The binder, a 69-residue minibinder, covers a mostly helical surface of the UPF0200 protein APE_1753.1 from Aeropyrum. Glutamates and arginines crowd this surface around a nonpolar patch of valine and leucine.

Target: MASPNRLIVAVTGLPGSGKSVVARIVAEELGLEVKVMGDVVREETVRRGLEPTPENVERVARMLREELGRAAVAKLLAERLEPGRSYVLDGLRSVEEAEVLARAGWRVFIIGVYAPRKQRLERLMRRRRSGETLWEVLELRDASNIELGVGEALALSDYLIVNTGSLEDLEFEARRAARVAICGGDP

Starting binder: SIEESLEQQVEMVDSIEAKIEYAEEQGDEALVKKLKQVRKAFLRAARNGEITEEIYQRFEALVDEVYNN

Modelled complex:
Amino acid sequence: MASPNRLIVAVTGLPGSGKSVVARIVAEELGLEVKVMGDVVREETVRRGLEPTPENVERVARMLREELGRAAVAKLLAERLEPGRSYVLDGLRSVEEAEVLARAGWRVFIIGVYAPRKQRLERLMRRRRSGETLWEVLELRDASNIELGVGEALALSDYLIVNTGSLEDLEFEARRAARVAICGGDP
Amino acid sequence: SIEESLEQQVEMVDSIEAKIEYAEEQGDEALVKKLKQVRKAFLRAARNGEITEEIYQRFEALVDEVYNN
Repeated sequence: MASPNRLIVAVTGLPGSGKSVVARIVAEELGLEVKVMGDVVREETVRRGLEPTPENVERVARMLREELGRAAVAKLLAERLEPGRSYVLDGLRSVEEAEVLARAGWRVFIIGVYAPRKQRLERLMRRRRSGETLWEVLELRDASNIELGVGEALALSDYLIVNTGSLEDLEFEARRAARVAICGGDP
Repeated sequence: SIEESLEQQVEMVDSIEAKIEYAEEQGDEALVKKLKQVRKAFLRAARNGEITEEIYQRFEALVDEVYNN
């Protein structure tokens, strides 16, 4: 069975998991454009005539959820993607978002990227010297992401990368996941 | 709801962190210090389950006052 032209490889994971690295590598391997979930909200902020400051972007994100529900960003993305093309999506936050994209005609393949919280904190800290404050930020961000549905998205992913090794290990697994995604898991 | 409350708390922290980054880029060490103190107080309150709508609005006002001082 030939793969459809409308593939989305959606990458999900908690902050610091390595999901953006995976998204970039998958996009390189498949020759696909990356769409970042947060960019959708930033673009909508600008379309509404607002400066895309973090404050305005977050306000618009809330407004979108009130207007269009929990999967609002995915609905906007589906409207803006070029039909008949495949993409990598960086930052899937729930299976509901994947379902929205599927109803819009995309075959969605979910790659989960897991790393232990201690390792994720270490990666996030390398830019700043902040112990407990960064820990508490990560705790809060994890709680919010899990409440949105990232835990379920990881559990129900089509391919799970356990990122506990080197960057080279992660890159190898990302390329393998990309090849599995285009094969469609034909039974 | 718990989801809405957590999202609001993340928004506050993200806003404060963006302001810290801007203050760092401007070399305003006094502002960076003040903003980090506000972030710490907010995160402590959040961890203790103390963020009500009223307390959230008080933190918003405090951040605005510190940043625009």

Every structure and outcome here is computed, and none comes from an experiment. All mutations are in the binder, and each candidate is built from and compared with the current lead, initially the starting design.

## Positions 3, 6 and 47

What does Glu3Trp + Leu6Glu + Arg47Tyr do? Glu3 and Arg47 form salt bridges with target Arg70 and Glu139 respectively, while Leu6 rests on target Ala143, Ser144 and Glu147.

The candidate ranks far lower and cannot be placed reliably. Removing those bridges and bringing an acid near target Glu147 may both contribute.

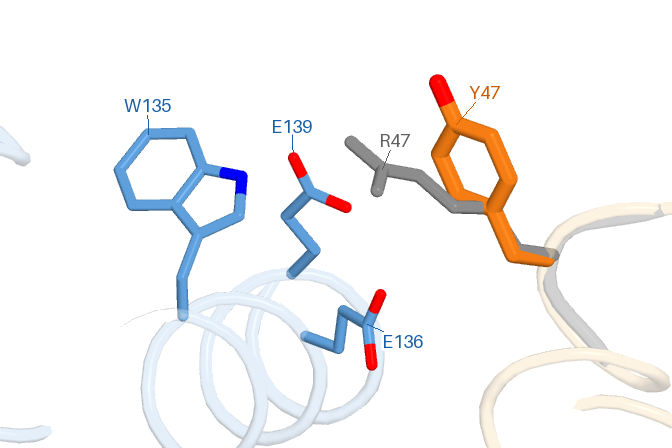
Arg47Tyr overlaid on the starting pose near target Glu136 and Glu139, with the old side chain gray, the new one orange and target residues blue. Throughout, dashed lines are the polar contacts of just the one model drawn; some don't hold up in repeat predictions, and the text doesn't count them.

## Positions 3 and 6

How does Glu3Leu + Leu6Lys fare? It again replaces the residues beside target Arg70 and Glu147.

Predicted affinity is higher, and this becomes the current lead. Leu3 makes no lasting contact, so the old bridge seems dispensable. Lys6 keeps the leucine's neighbors, and its positive charge may suit target Glu147, although no salt bridge appears.

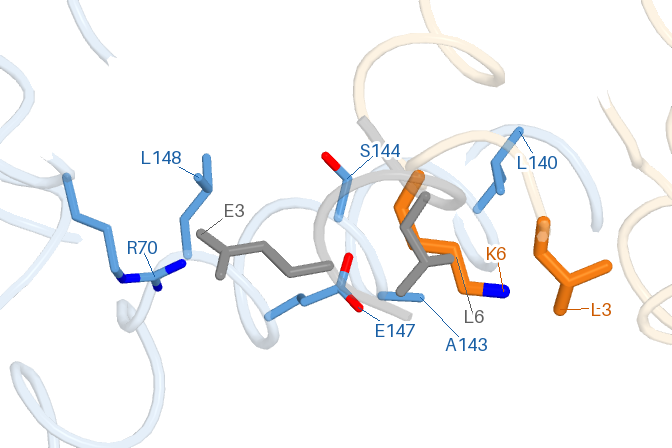
Glu3Leu + Leu6Lys with target Arg70, Ala143, Ser144 and Glu147.

## Positions 11, 13 and 14

Does Glu11Gln + Val13Asp + Asp14Tyr help? Glu11 lies against the like-charged target Glu58, Val13 touches target Val137, and Asp14 pairs with target Arg141.

The calculation strongly disfavors it and finds no dependable binding arrangement. An aspartate against a nonpolar valine is a plausible cause, as is the bulk of tyrosine.

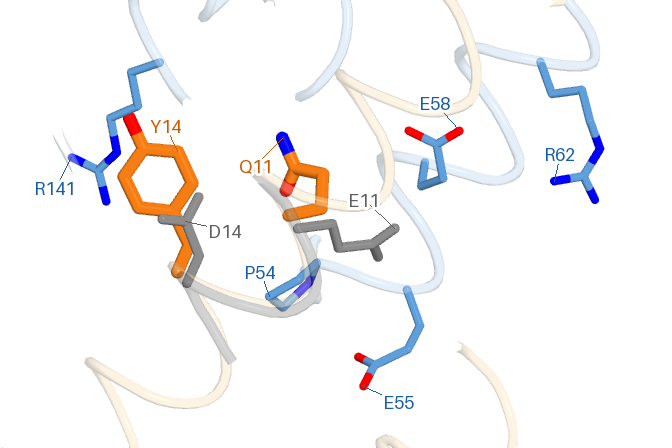
Glu11Gln + Asp14Tyr near target Glu58, Arg62 and Arg141.

## Positions 4, 13 and 14

What about Glu4Ile + Val13Leu + Asp14Asn? Glu4 has no steady partner, while Val13 and Asp14 still meet target Val137 and Arg141.

The modelled interaction gets stronger, and these mutations are carried forward. Ile4 remains unengaged, but Leu13 reaches target Leu140 as well as Val137, and Asn14 hydrogen-bonds to target Glu58 and Arg141. Binder Lys6 and Glu7 also gain backbone hydrogen bonds with target Glu147. Fuller nonpolar coverage and less negative charge near Glu58 could both help.

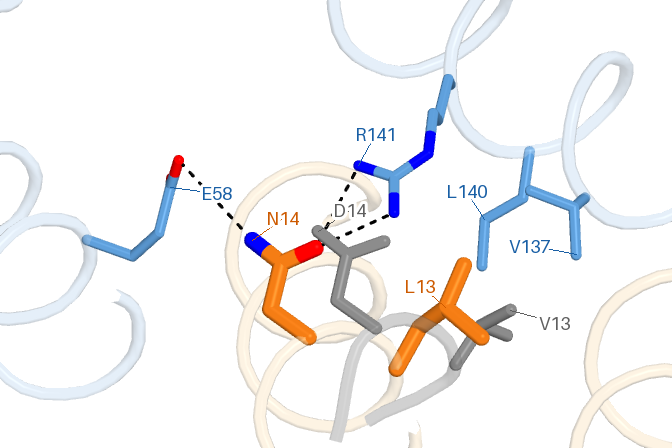
Val13Leu + Asp14Asn with target Glu58, Val137, Leu140 and Arg141.

## Positions 10 and 11

What follows from the conservative pair Val10Ile + Glu11Asp? Val10 sits on target Leu140, and Glu11 now forms salt bridges with target Arg59 and Arg62.

This is a much poorer predicted binder. Ile10 touches more of the target, but Asp11 keeps only the Arg62 bridge, and the backbone bonds to target Glu147 disappear. Aspartate may be too short, or isoleucine may nudge the helix out of place.

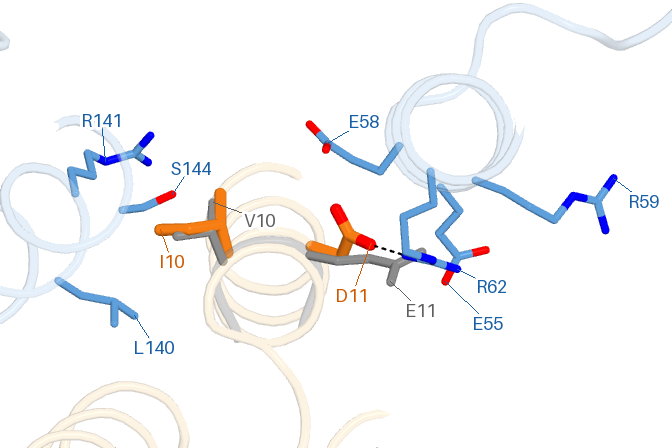
Val10Ile + Glu11Asp near target Arg59, Arg62 and Leu140.

## Positions 43 and 47

How does the second helix respond to Leu43Ser + Arg47His? Leu43 lies across target Glu136 and Val137, and Arg47 pairs with target Glu136 and Glu139.

Predicted affinity drops sharply, and the binder's placement becomes uncertain. Serine offers little nonpolar surface, while histidine, shorter and mostly neutral, probably cannot replace arginine's salt bridges.

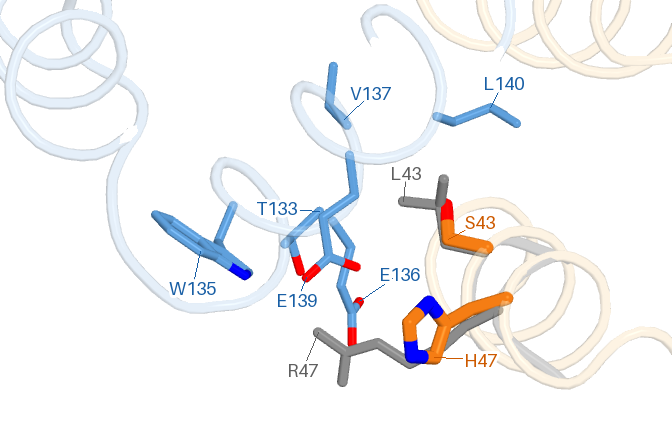
Leu43Ser + Arg47His overlaid on the current lead's pose near target Glu136, Val137 and Glu139.

## Positions 14 and 15

What happens with the smaller side chains of Asn14Ala + Ser15Gly? Asn14 hydrogen-bonds to target Glu58 and Arg141, and Ser15 touches target Glu55.

The candidate ranks higher and takes over as the current lead. Ala14 rests against target Pro54, Gly15 only grazes Glu55, and binder Val10 gains contact with target Glu58. Small residues may let the helix settle more comfortably, making the hydrogen bonds unnecessary.

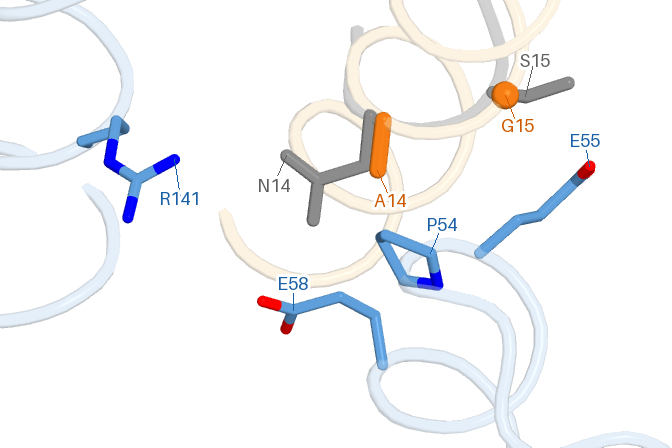
Asn14Ala + Ser15Gly beside target Pro54, Glu55, Glu58 and Arg141.

## Positions 43 and 47 again

Where does Leu43Lys + Arg47Tyr lead? Leu43 still covers target Glu136 and Val137, with Arg47 bridging to target Glu136 and Glu139.

It ranks far lower, with no trustworthy model of the complex. Moving the positive charge a helical turn back may put it against nonpolar Val137 while leaving Glu139 unpaired.

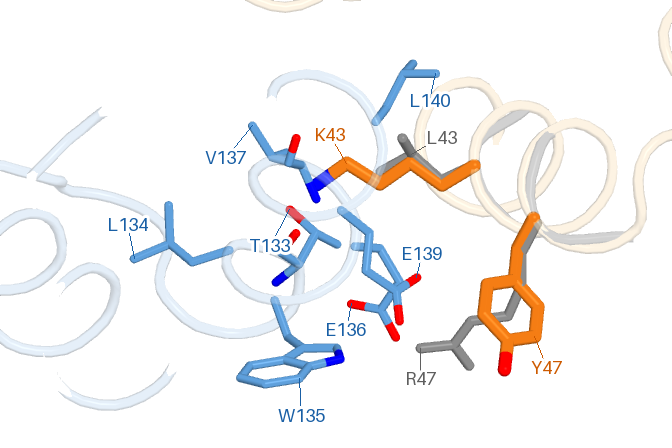
Leu43Lys + Arg47Tyr overlaid on the current lead's pose near target Glu136, Val137 and Glu139.

## Positions 7 and 11

What is the effect of Glu7Ser + Glu11Lys? Glu7 pairs with target Arg65. Glu11 pairs with target Arg59 and Arg62, but also sits near the acidic Glu55 and Glu58.

The modelled interaction gets much weaker. Ser7 makes backbone hydrogen bonds with target Ser144 and Glu147, and Lys11 touches only Glu58. The arginine bridges are gone, which suggests that they outweigh any repulsion from the nearby acids.

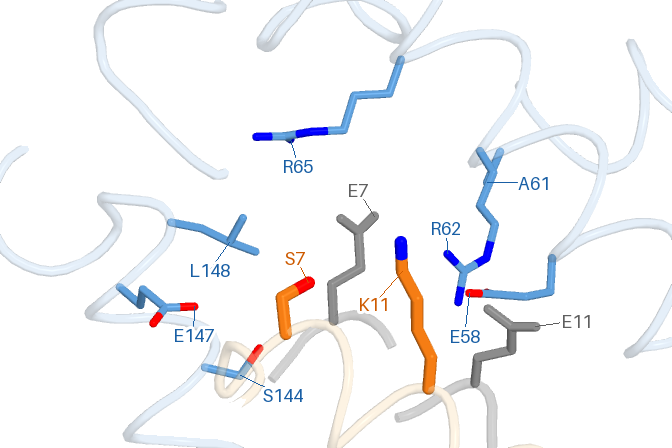
Glu7Ser + Glu11Lys among target Glu58, Arg62, Arg65 and Glu147.

## Positions 6 and 43

How does Lys6Thr + Leu43Phe compare? Lys6 runs along target Ala143, Ser144 and Glu147, and Leu43 meets target Glu136 and Val137.

The calculation heavily disfavors the pair. Both new residues keep those neighbors, and Thr6 hydrogen-bonds to Glu147, so the local contacts explain little. Elsewhere, binder Glu7 loses its backbone bond to target Glu147 and binder Arg47 its bridge to target Glu139, perhaps reflecting a shifted fit.

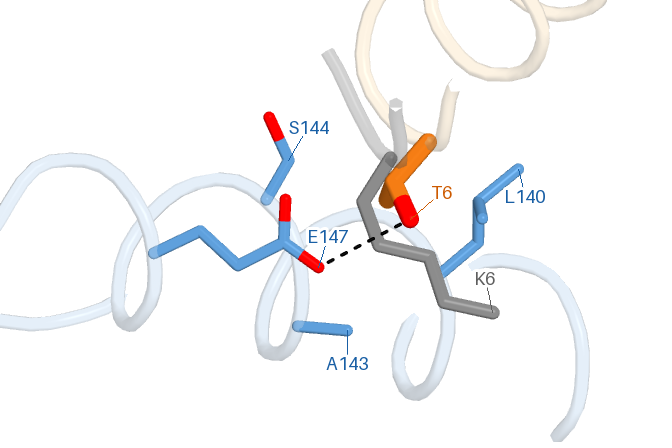
Lys6Thr beside target Ala143, Ser144 and Glu147.

## Positions 13, 15 and 24

What does Leu13Ile + Gly15Pro + Glu24Asp bring? Leu13 covers target Val137 and Leu140, Gly15 skims target Glu55, and Glu24 has no regular target contact.

Predicted affinity is far lower, and no convincing placement emerges. Proline is the natural suspect because it breaks a helix's backbone hydrogen bonding, though its effect is not isolated.

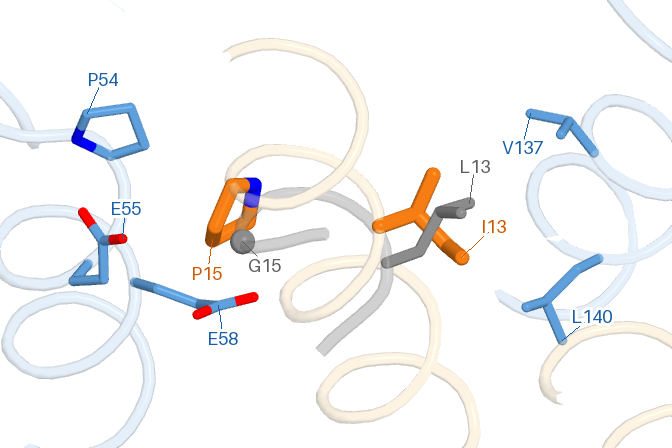
Leu13Ile + Gly15Pro near target Glu55, Val137 and Leu140.

## Positions 36 and 43

Is the more hydrophobic Lys36Leu + Leu43Phe an improvement? Lys36 forms a salt bridge with target Glu132 in a loop, and Leu43 rests on target Glu136 and Val137.

The result is a far poorer predicted binder. Leu36 touches target Ser130, and Phe43 extends to target Thr133 and Leu140. However, the Glu132 bridge is lost, and binder Lys6 leaves target Ser144 and Glu147. The ring may gain local contact at the expense of the overall fit.

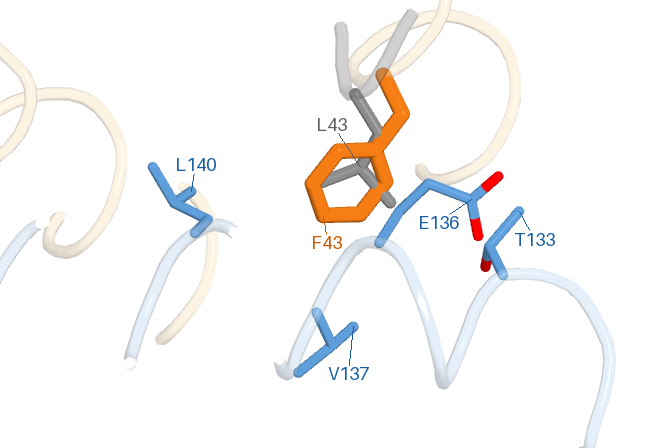
Leu43Phe with target Thr133, Glu136, Val137 and Leu140.

## Positions 6, 36 and 43

How is Lys6Tyr + Lys36Gln + Leu43Tyr received? The two lysines meet target Glu147 and Glu132 respectively, and Leu43 adjoins target Val137.

This candidate ranks much lower, and its position on the target is unresolved. It removes positive charge beside glutamates and adds rings that may be too bulky.

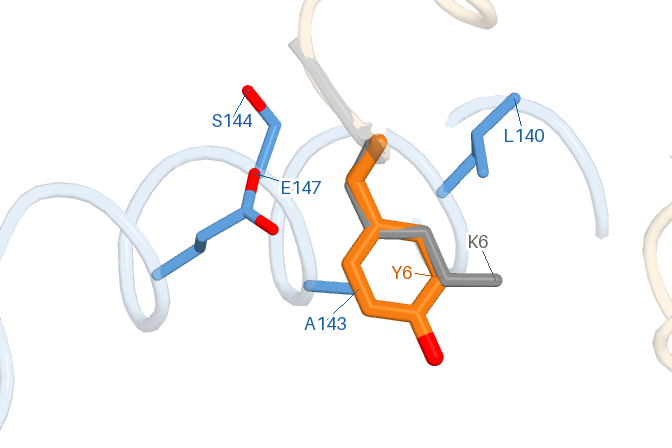
Lys6Tyr near target Ala143, Ser144 and Glu147.

## Positions 13 and 39

What comes of Leu13Val + Arg39Gln? Leu13 spans target Val137 and Leu140, while Arg39 hydrogen-bonds to target Thr133.

The modelled interaction gets weaker. Val13 no longer reaches Leu140, Gln39 merely brushes target Leu134 and Val137, and the backbone bonds to target Glu147 vanish. This fits a benefit from leucine's reach, although losing the arginine could matter too.

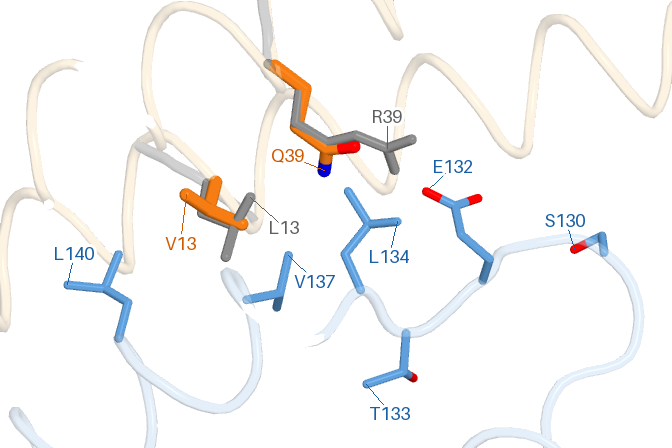
Leu13Val + Arg39Gln near target Thr133, Leu134, Val137 and Leu140.

## Positions 11 and 47

What does Glu11Ala + Arg47Ala change? Glu11 pairs with target Arg59 and Arg62, and Arg47 with target Glu136 and Glu139.

Predicted affinity falls steeply. Ala11 scarcely reaches target Glu58, Ala47 has no stable contact, and binder Leu13 slips off target Leu140. These salt bridges probably help hold the nonpolar contacts in place.

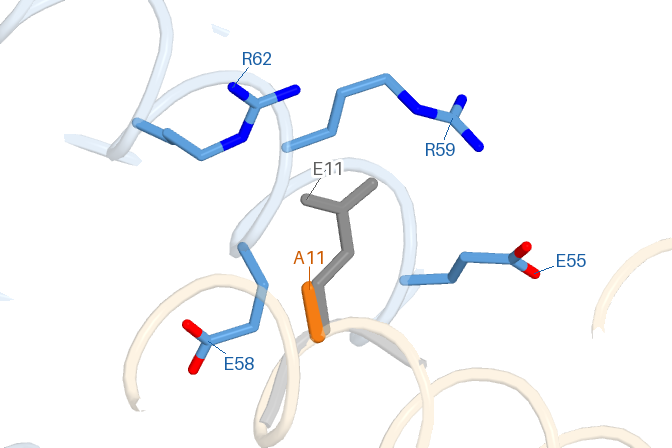
Glu11Ala near target Glu55, Glu58, Arg59 and Arg62.

## The resulting design

The best design is the one produced by Asn14Ala + Ser15Gly. Relative to the start, it carries Glu3Leu + Glu4Ile + Leu6Lys + Val13Leu + Asp14Ala + Ser15Gly. It ranks far higher, and its interface is predicted with confidence.

Final binder: SILISKEQQVEMLAGIEAKIEYAEEQGDEALVKKLKQVRKAFLRAARNGEITEEIYQRFEALVDEVYNN

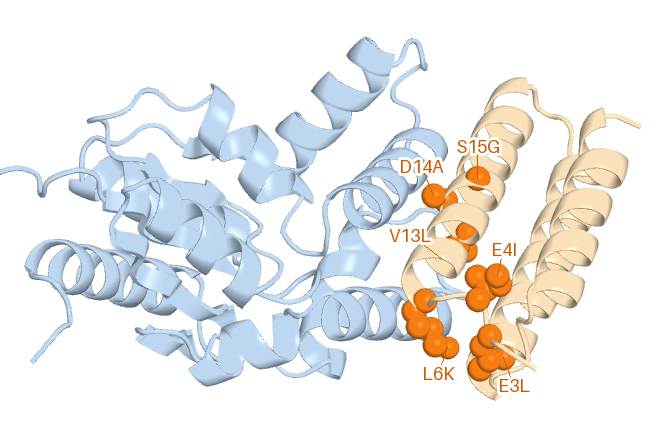
The final complex, with the target pale blue, the binder pale orange and side chains that differ from the start as orange spheres.

Because mutations always come in groups, each position's preference is an inference. The predictions favor a center of moderately sized aliphatic side chains, with binder Val10, Leu13 and Leu43 covering target Val137 and Leu140. They also favor small residues at binder positions 14 and 15, facing target Pro54 and Glu55.

Around that center, they favor long side chains of complementary charge. Binder Glu7 and Glu11 meet target Arg59, Arg62 and Arg65, while binder Lys36 meets target Glu132 and binder Arg47 meets target Glu136 and Glu139. Binder Lys6 lies along target Glu147, and binder Arg39 hydrogen-bonds to target Thr133.

The calculation disfavors every candidate that replaces Glu11, Leu43 or Arg47. It also argues against aromatic rings at positions 6, 14 and 43, an acid at 6 or 13, and proline within the first helix.